Substitutions in a minibinder against a DUF3576 protein

The target was a DUF3576 domain-containing protein from Azospirillaceae.

Target sequence: MTLSPWMRAGAVAAALLLTGCSSSMAWLGGDPPPDDNSVPAAASPSLVGRGEWRGTLSRAQSTTYLVARNASEWQSLWDLVGTREPGTLPDRLMALGVFSGSRNSSGAGVEIVNTRVEHRDGMRDLLVVEFREFDQAAHMPNGSLTSPYAIVLVDWTDAPVRFAKVP

Starting minibinder sequence: MSEAQRRIFDRFREEIRRIAERNPERGRRLMRRLENNYEYFERVFREQPGPATGFLNVRTPEDDFEEFVENMREEIERLLR

A model of the two together, with the target as the first chain:
């Protein structure tokens, strides 16, 4: 297998160690981003170090956004990834998931870059989940199918949630 | 936003002008809220990232618009009585 720098940059190795599913085998190389998800985010405390997963393969055929607030929804989120859930959803946390859907590029990826509270005149505060899509294989012809996803854990809230793509 | 949605804003503007005849301060405050939300929804509907086919526990701009309309209608009705 020819490994390019972009393939190593996008892997989430922790999830790969736990899976027996063939859909995640493309990332067995184990060049993960740093496991340490304790990135300080003083302006965005909801992204502080609770758990992150990213991968290039999932069962999602089209763009899908999920907020999992309980164990059943957490299991449904991992069913969409196509691997066994990595553990139980911790108390007081919830999961945010972005699934790009099918792509014809081995370099296609998605990441959750921020959450912010949006205050609206006369309406409930909204949790806005900002995500970015990218393609690191822009110069390579390829027919490799991917279905990238990104999942983060945040503090539990019943606030309405909207997903927003950012440049 | 759709033309129907813009027409809802026009109707609210007219009703708020009637409120302002009796209470200019409340009328001004409501008009500011209406116009802030007009700008908000024009932006949000313009900036949608494209159609998605799967959702779990996610609010859409349309859901938010319906809530805004209901809240604004309730406030206007309260003040016109």
């Amino acid at each position: 297998m020819t490994l390019s720098p972009w393939m190593r940059a996008g892997a989430v190795a922790a999830a790969l160690l736990l899976t027996g599913c063939s859909s995640s085998m493309a990332w067995l190389g184990g060049d993960p981003p740093p496991d340490d998800n304790s990135v300080p985010a003083a302006a965005s405390p909801s992204l502080v170090g609770r758990g992150e997963w990213r991968g290039t393969l999932s069962r999602a055929q089209s763009t899908t956004y999920l907020v999992a607030r309980n164990a059943s929804e957490w299991q449904s989120l991992w069913d969409l990834v196509g691997t066994r859930e990595p553990g139980t959803l911790p108390d007081r946390l919830m999961a945010l998931g972005v699934f790009s859907g099918s792509r014809n590029s081995s370099g296609a990826g998605v990441e959750i870059v921020n959450t912010r509270v949006e205050h609206r005149d006369g309406m409930r505060d909204l949790l806005v989940v900002e995500f970015r899509e990218f393609d690191q294989a822009a110069h390579m012809p390829n027919g490799s199918l991917t279905s990238p996803y990104a999942i983060v854990l945040v503090d539990w809230t019943d606030a309405p949630v909207r997903f927003a793509k950012v440049p | 936003m759709s033309e129907a949605q813009r027409r809802i804003f026009d109707r609210f503007r007219e009703e708020i002008r009637r409120i302002a005849e009796r209470n200019p301060e409340r009328g001004r405050r409501l008009m500011r809220r209406l116009e802030n939300n007009y700008e908000y929804f024009e932006r949000v509907f313009r900036e949608q990232p494209g159609p998605a086919t799967g959702f779990l526990n996610v609010r859409t701009p349309e859901d938010d618009f319906e809530e805004f309309v209901e809240n604004m209608r309730e406030e206007i009705e309260r003040l016109l009585r």

All structures and effects described here are predictions from a structural model and have not been verified by experiment.

Round 1 made the substitutions F41Y, G54A and L56D in the starting binder, which served as the reference, the best design so far. Helical F41 lay against target M123. In the binder's strand, G54 formed backbone hydrogen bonds with target T63 and Y65, while L56 formed them with Y65 and V67 and rested against L66 and E73. The combination was predicted to be harmful and was dropped. Y41 and A54 only grazed the target, and D56 made no steady contact. Disturbed pairing between the binder and target strands probably contributed, although no single substitution could be blamed.

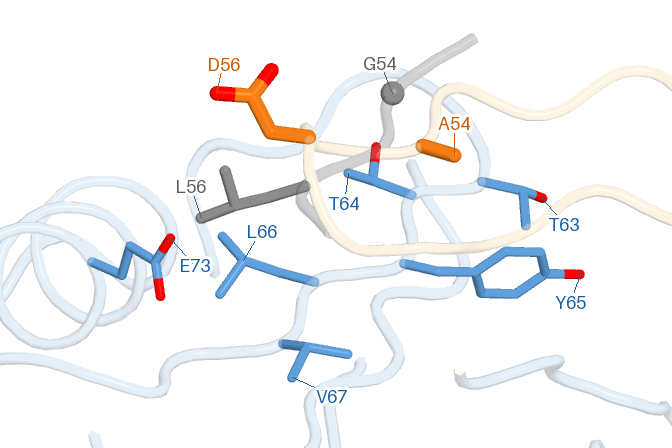
L56D and G54A near target Y65, L66, V67 and E73, with old side chains in gray, new ones in orange and target residues in blue. These views use one predicted model apiece and draw its polar contacts as dashes; some don't hold up in repeat predictions, and the text doesn't count them.

Round 2 combined N57G and E67L. Loop residue N57 lay against target V67 and hydrogen-bonded to both its backbone and E73, whereas the binder's helical E67 had no lasting contact. The variant scored far below the reference, and the model could not place it reliably. Glycine has no side chain to make those bonds and also loosens the backbone, so N57G was the likelier cause.

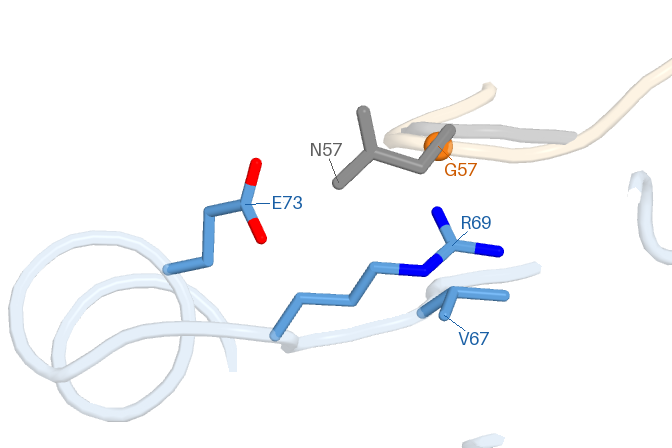
N57G beside target V67, R69 and E73.

Round 3 paired L56D with V58G. L56 belonged to the paired strand, and V58, in the following loop, nestled against target Y65, L66 and F163. Predicted affinity was much lower, with no dependable binding arrangement. Removing two nonpolar side chains presumably left this hydrophobic patch of the target poorly covered.

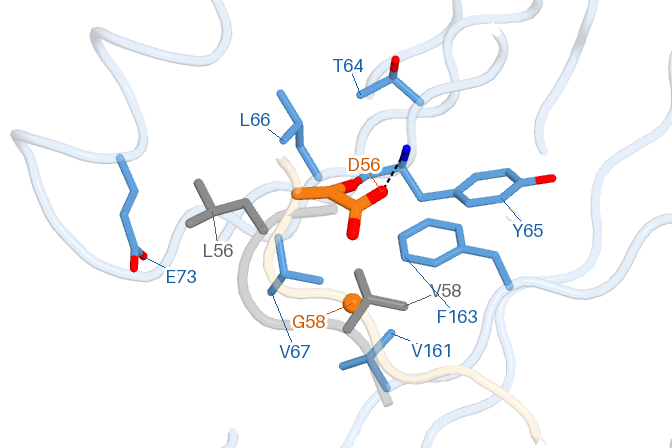
L56D and V58G with target Y65, L66, E73 and F163.

Round 4 introduced E21R and L56E. E21, in the first helix, made no steady target contact, while L56 touched target L66 and E73. The pair was expected to hurt badly. R21 stayed out of the interface, E56 merely brushed target V67, and binder G54 lost its backbone bond to target T63. A carboxylate is a poor partner for both a leucine and a glutamate, which may explain why the strand pairing frayed.

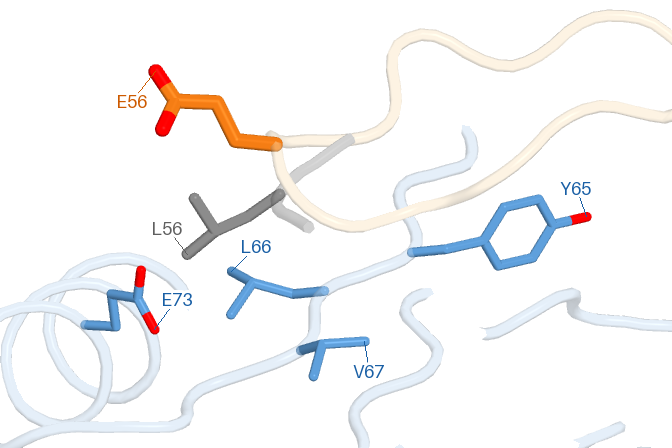
L56E near target L66, V67 and E73.

Round 5 tested L56Y and F68L, replacing the strand leucine next to target L66 and E73 and a third-helix phenylalanine that leaned on target M123. The substitutions were predicted to destabilize the complex. Y56 kept both backbone bonds and touched target T64 and L66, but no longer E73, while L68 scarcely reached M123. The ring seemed to preserve strand pairing better than the acids had, and the loss could have arisen at either site.

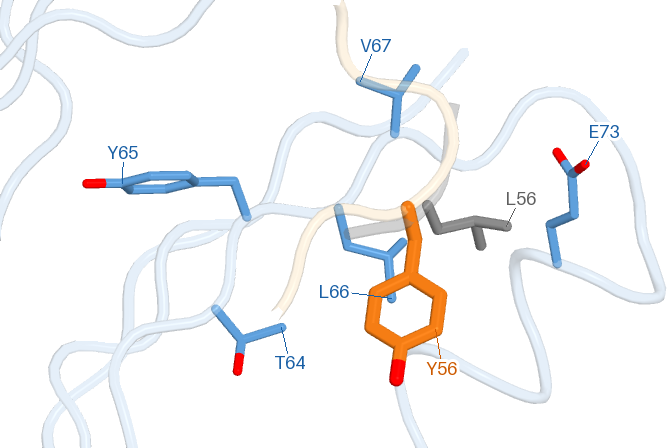
L56Y among target T64, Y65, L66, V67 and E73.

Round 6 made Y40L alone. From the second helix, Y40 hydrogen-bonded to target E118 and R162 and lay against E118 and R120. The variant scored far below the reference, and its position on the target became uncertain. Tyrosine offers a broad ring for long charged side chains to rest on and a hydroxyl for their polar ends. Leucine has neither, which probably accounted for the loss.

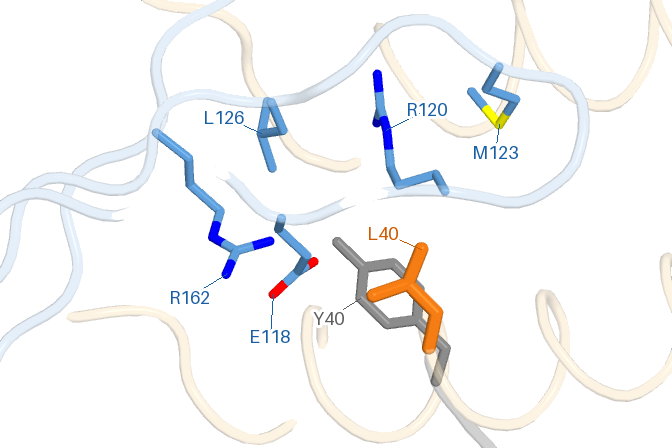
Y40L with target E118, R120 and R162.

Round 7 joined L56D to N57P, at neighboring positions that both contacted target V67 and E73. This was predicted to be very harmful, and no trustworthy model of the complex emerged. Proline restricts the backbone and cannot donate a hydrogen bond, so it may have compounded the effect of an acid at the strand's end.

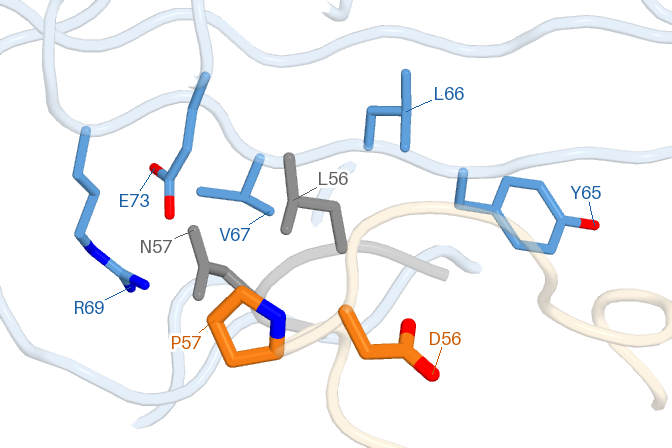
L56D and N57P beside target L66, V67 and E73.

Round 8 altered the entry to the strand with A52N, T53L and G54M. A52 touched target T63 and Y65, T53 hydrogen-bonded to S62 and the T63 backbone, and G54 paired with T63 and Y65. Predicted affinity fell sharply, and the binder could not be docked with any certainty. Three larger side chains may have crowded a stretch where the two backbones ran close together.

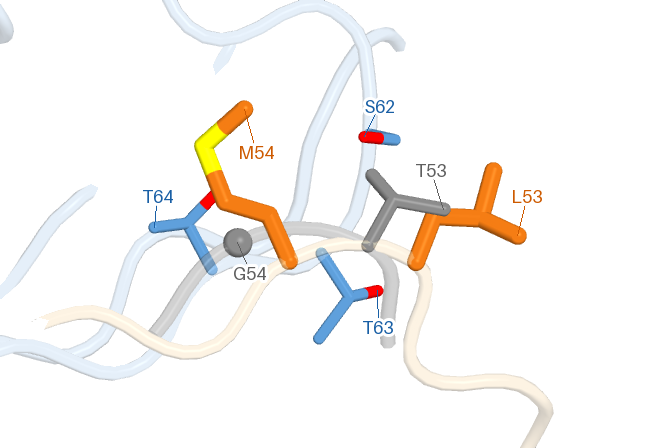
G54M and T53L near target S62, T63 and T64.

Round 9 changed the second helix with R33M, N36D and N37T. All three original residues met target D121: R33 lay against it, N36 hydrogen-bonded to it, and N37 bonded to its backbone. The set was expected to hurt severely, and it left the binding geometry unresolved. Removing a positive charge and adding a negative one near an aspartate was a plausible cause.

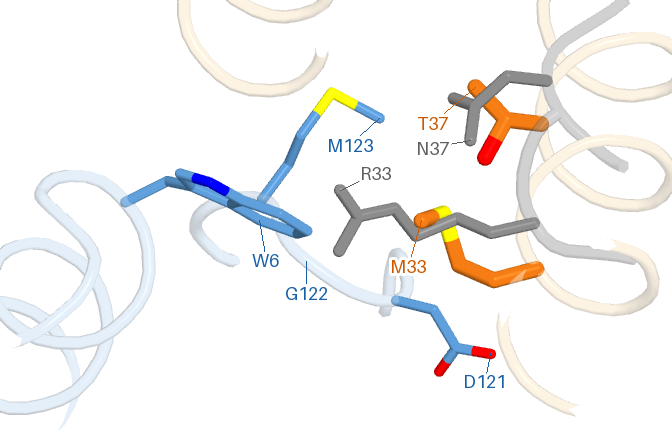
R33M and N37T near target D121, G122 and M123.

Round 10 brought together R33S, P51V and N57K. R33 rested on target D121, loop residue P51 just reached T63, and N57 bonded to V67 and E73. The result scored far below the reference, again without a reliable placement. Lysine might have complemented target E73, but its long chain is a poor mimic of a short amide. The other two substitutions could also have contributed.

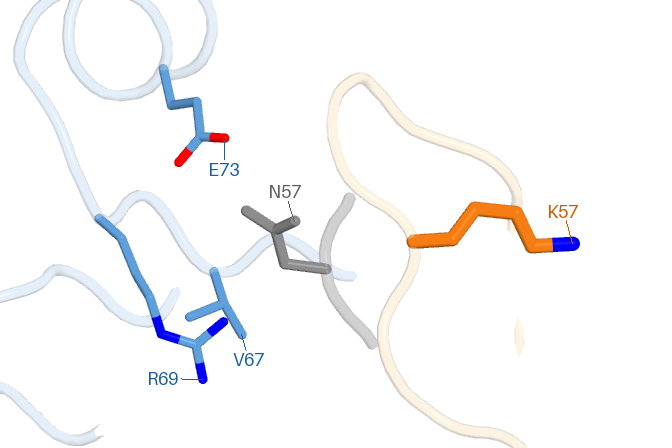
N57K beside target V67, R69 and E73, with the variant laid onto the earlier design's pose.

Round 11 made the single substitution F68M, where the ring had contacted target M123. It was predicted to stabilize the complex, and the variant became the reference. M68 retained that contact, and nearby binder N71 gained a hydrogen bond to the backbone of target G122. Binder R59 also came close to the like-charged target R124. Methionine is flexible and reaches farther than leucine, so it may have let the helix settle against this loop without letting go of M123.

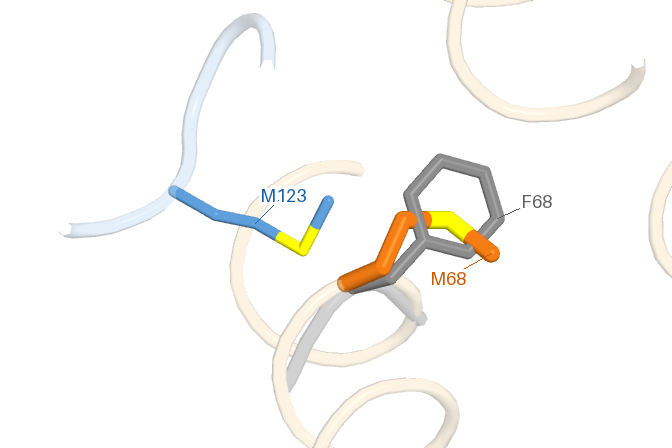
F68M against target M123.

Round 12 tried N57W in the new reference, replacing the amide that bonded to target V67 and E73. Predicted affinity was far lower. W57 only skimmed target V67 and R69, while the binder lost the G54 bond to target T63 and the P61 contact with target R162. This isolated change suggested that bulk could not replace the hydrogen bonds of a compact polar residue here.

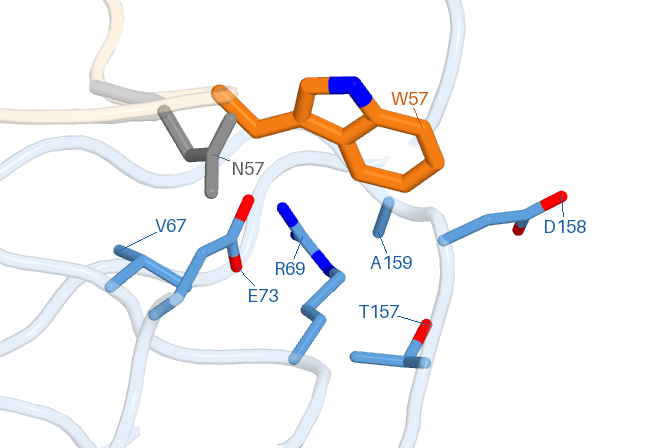
N57W with target V67, R69 and E73.

Round 13 combined L56D, N57S and R59Y. L56 and N57 held the target around V67 and E73, while loop residue R59 touched P160, paired with the V161 backbone and sat near R124. The variant scored below the reference and was set aside. D56 had no lasting contact, S57 kept only the bond to the V67 backbone, and binder Y40 exchanged its bonds to target E118 and R162 for one to R120. Y59 kept its backbone bond and lay against target L126, P160 and V161. Any benefit there was apparently outweighed by the losses.

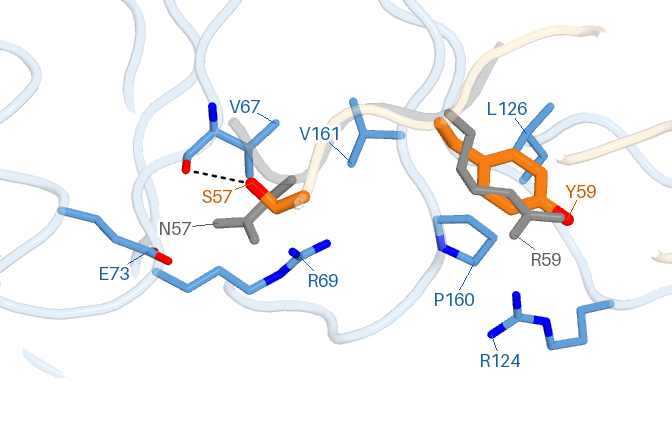
R59Y and N57S with target V67, E73, R124, L126 and P160.

Round 14 made Y40P, replacing the tyrosine that bonded to target E118 and R162 and also touched R120 and M123. The substitution was predicted to destabilize the complex greatly. P40 made no steady contact, and binder L56 and P61 parted from target E73 and R162, respectively. Like leucine, proline lacked the ring and hydroxyl, and it may also have distorted the helix.

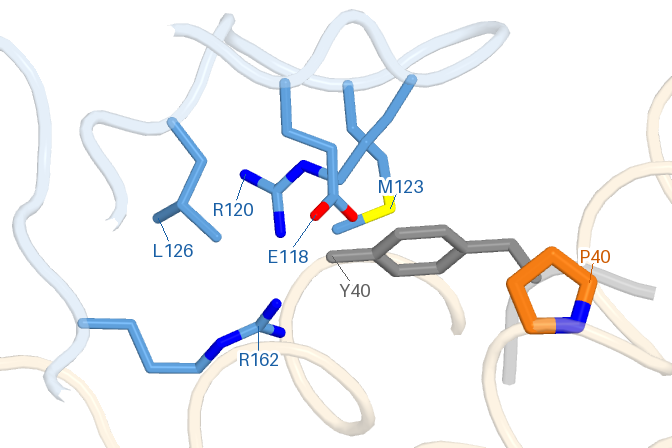
Y40P near target E118, R120, M123 and R162.

Round 15 paired A52V with N57I. A52 sat against target T63 and Y65, and N57 bonded to V67 and E73. The pair was predicted to be strongly harmful, yielding no credible docking. Isoleucine's side chain cannot form hydrogen bonds, which fitted the earlier results at position 57, though crowding by V52 remained possible.

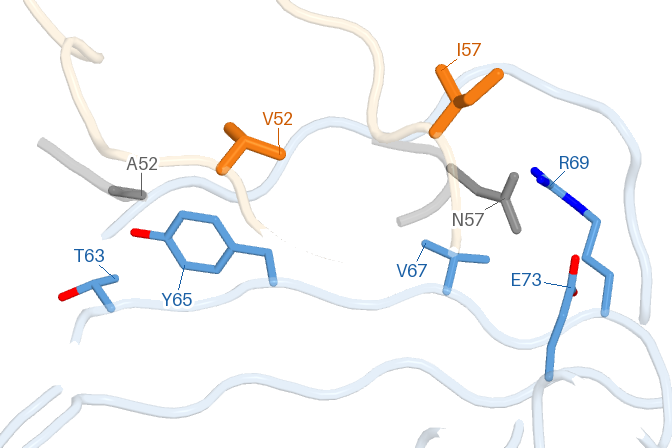
N57I and A52V with target T63, Y65, V67 and E73.

Round 16 introduced P51E and R59F. P51 had no steady contact in the reference, and R59 met target P160 and V161 while lying near R124. Predicted affinity was higher, and both substitutions were carried forward. E51 only grazed target T63. F59 kept the backbone bond to V161 and rested on L126 and P160, and binder Y40 gained a bond to target R120. Exchanging a repelled positive charge for nonpolar contact was the likely benefit, although R59F was not tested alone.

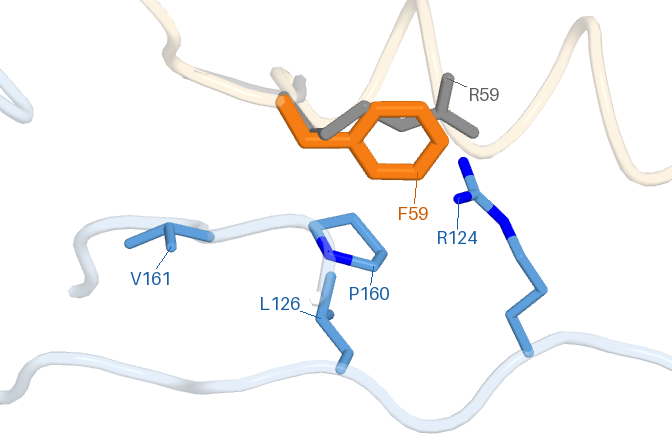
R59F with target R124, L126, P160 and V161.

Round 17 made F59V, D64E and N71Q. F59 lay on target L126 and P160, while in the third helix D64 formed a salt bridge with R120 and N71 bonded to the G122 backbone. The set was expected to help, and it became the reference. V59 touched target P160 and R162 and kept the V161 bond, E64 bridged to both R120 and R162, and Q71 only brushed G122. Binder V58 gained contact with target L66, while Y40 lost its bonds to target E118 and R120, and V44 its contact with target R162. Glutamate's extra reach toward a second arginine may have outweighed these losses, but the three effects were not separated.

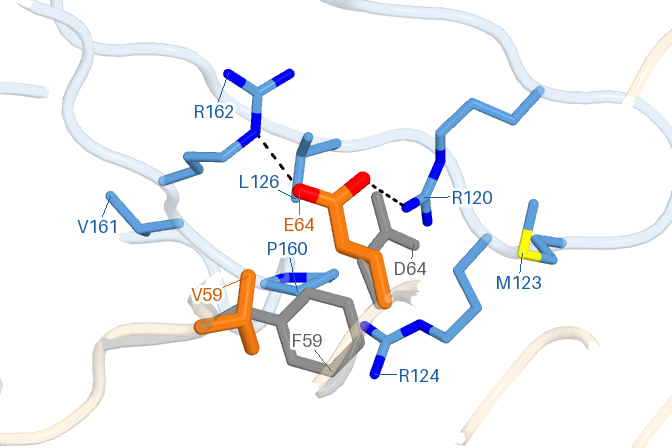
F59V and D64E with target R120, L126, P160, V161 and R162.

The round 17 design was the best overall. It differed from the start by P51E, R59V, D64E, F68M and N71Q, had a much higher predicted affinity, and was modelled with a confident interface.

Final minibinder sequence: MSEAQRRIFDRFREEIRRIAERNPERGRRLMRRLENNYEYFERVFREQPGEATGFLNVVTPEDEFEEMVEQMREEIERLLR

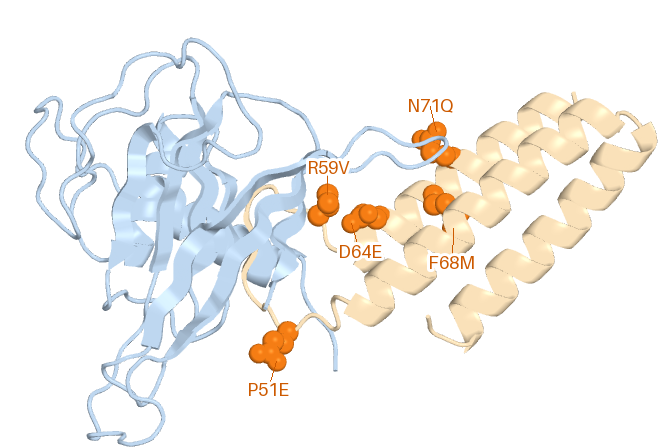
The whole final complex, with the target in pale blue, the binder in pale orange and side chains that differ from the start as orange spheres.

For this target, the predictions favored a binder whose residues 53 to 56 paired with the target backbone from T63 to V67. Small residues at binder positions 52 to 54, nonpolar L56 and V58 over target L66 and F163, and the short amide of N57 at target V67 and E73 were all retained. Every variant with an acid at 56 or a replacement at 57 scored lower, although most carried other substitutions too.

On the helices, the predictions favored tyrosine at binder position 40, among target E118, R120 and R162, and the polar group of R33, N36 and N37 around target D121. Leucine and proline at 40, and added negative charge near D121, appeared best avoided. Gains came with flexible methionine at 68 against target M123 and, in combination with other changes, with a nonpolar residue instead of arginine at 59 near target P160 and R124, and a glutamate at 64 long enough to reach both target R120 and R162.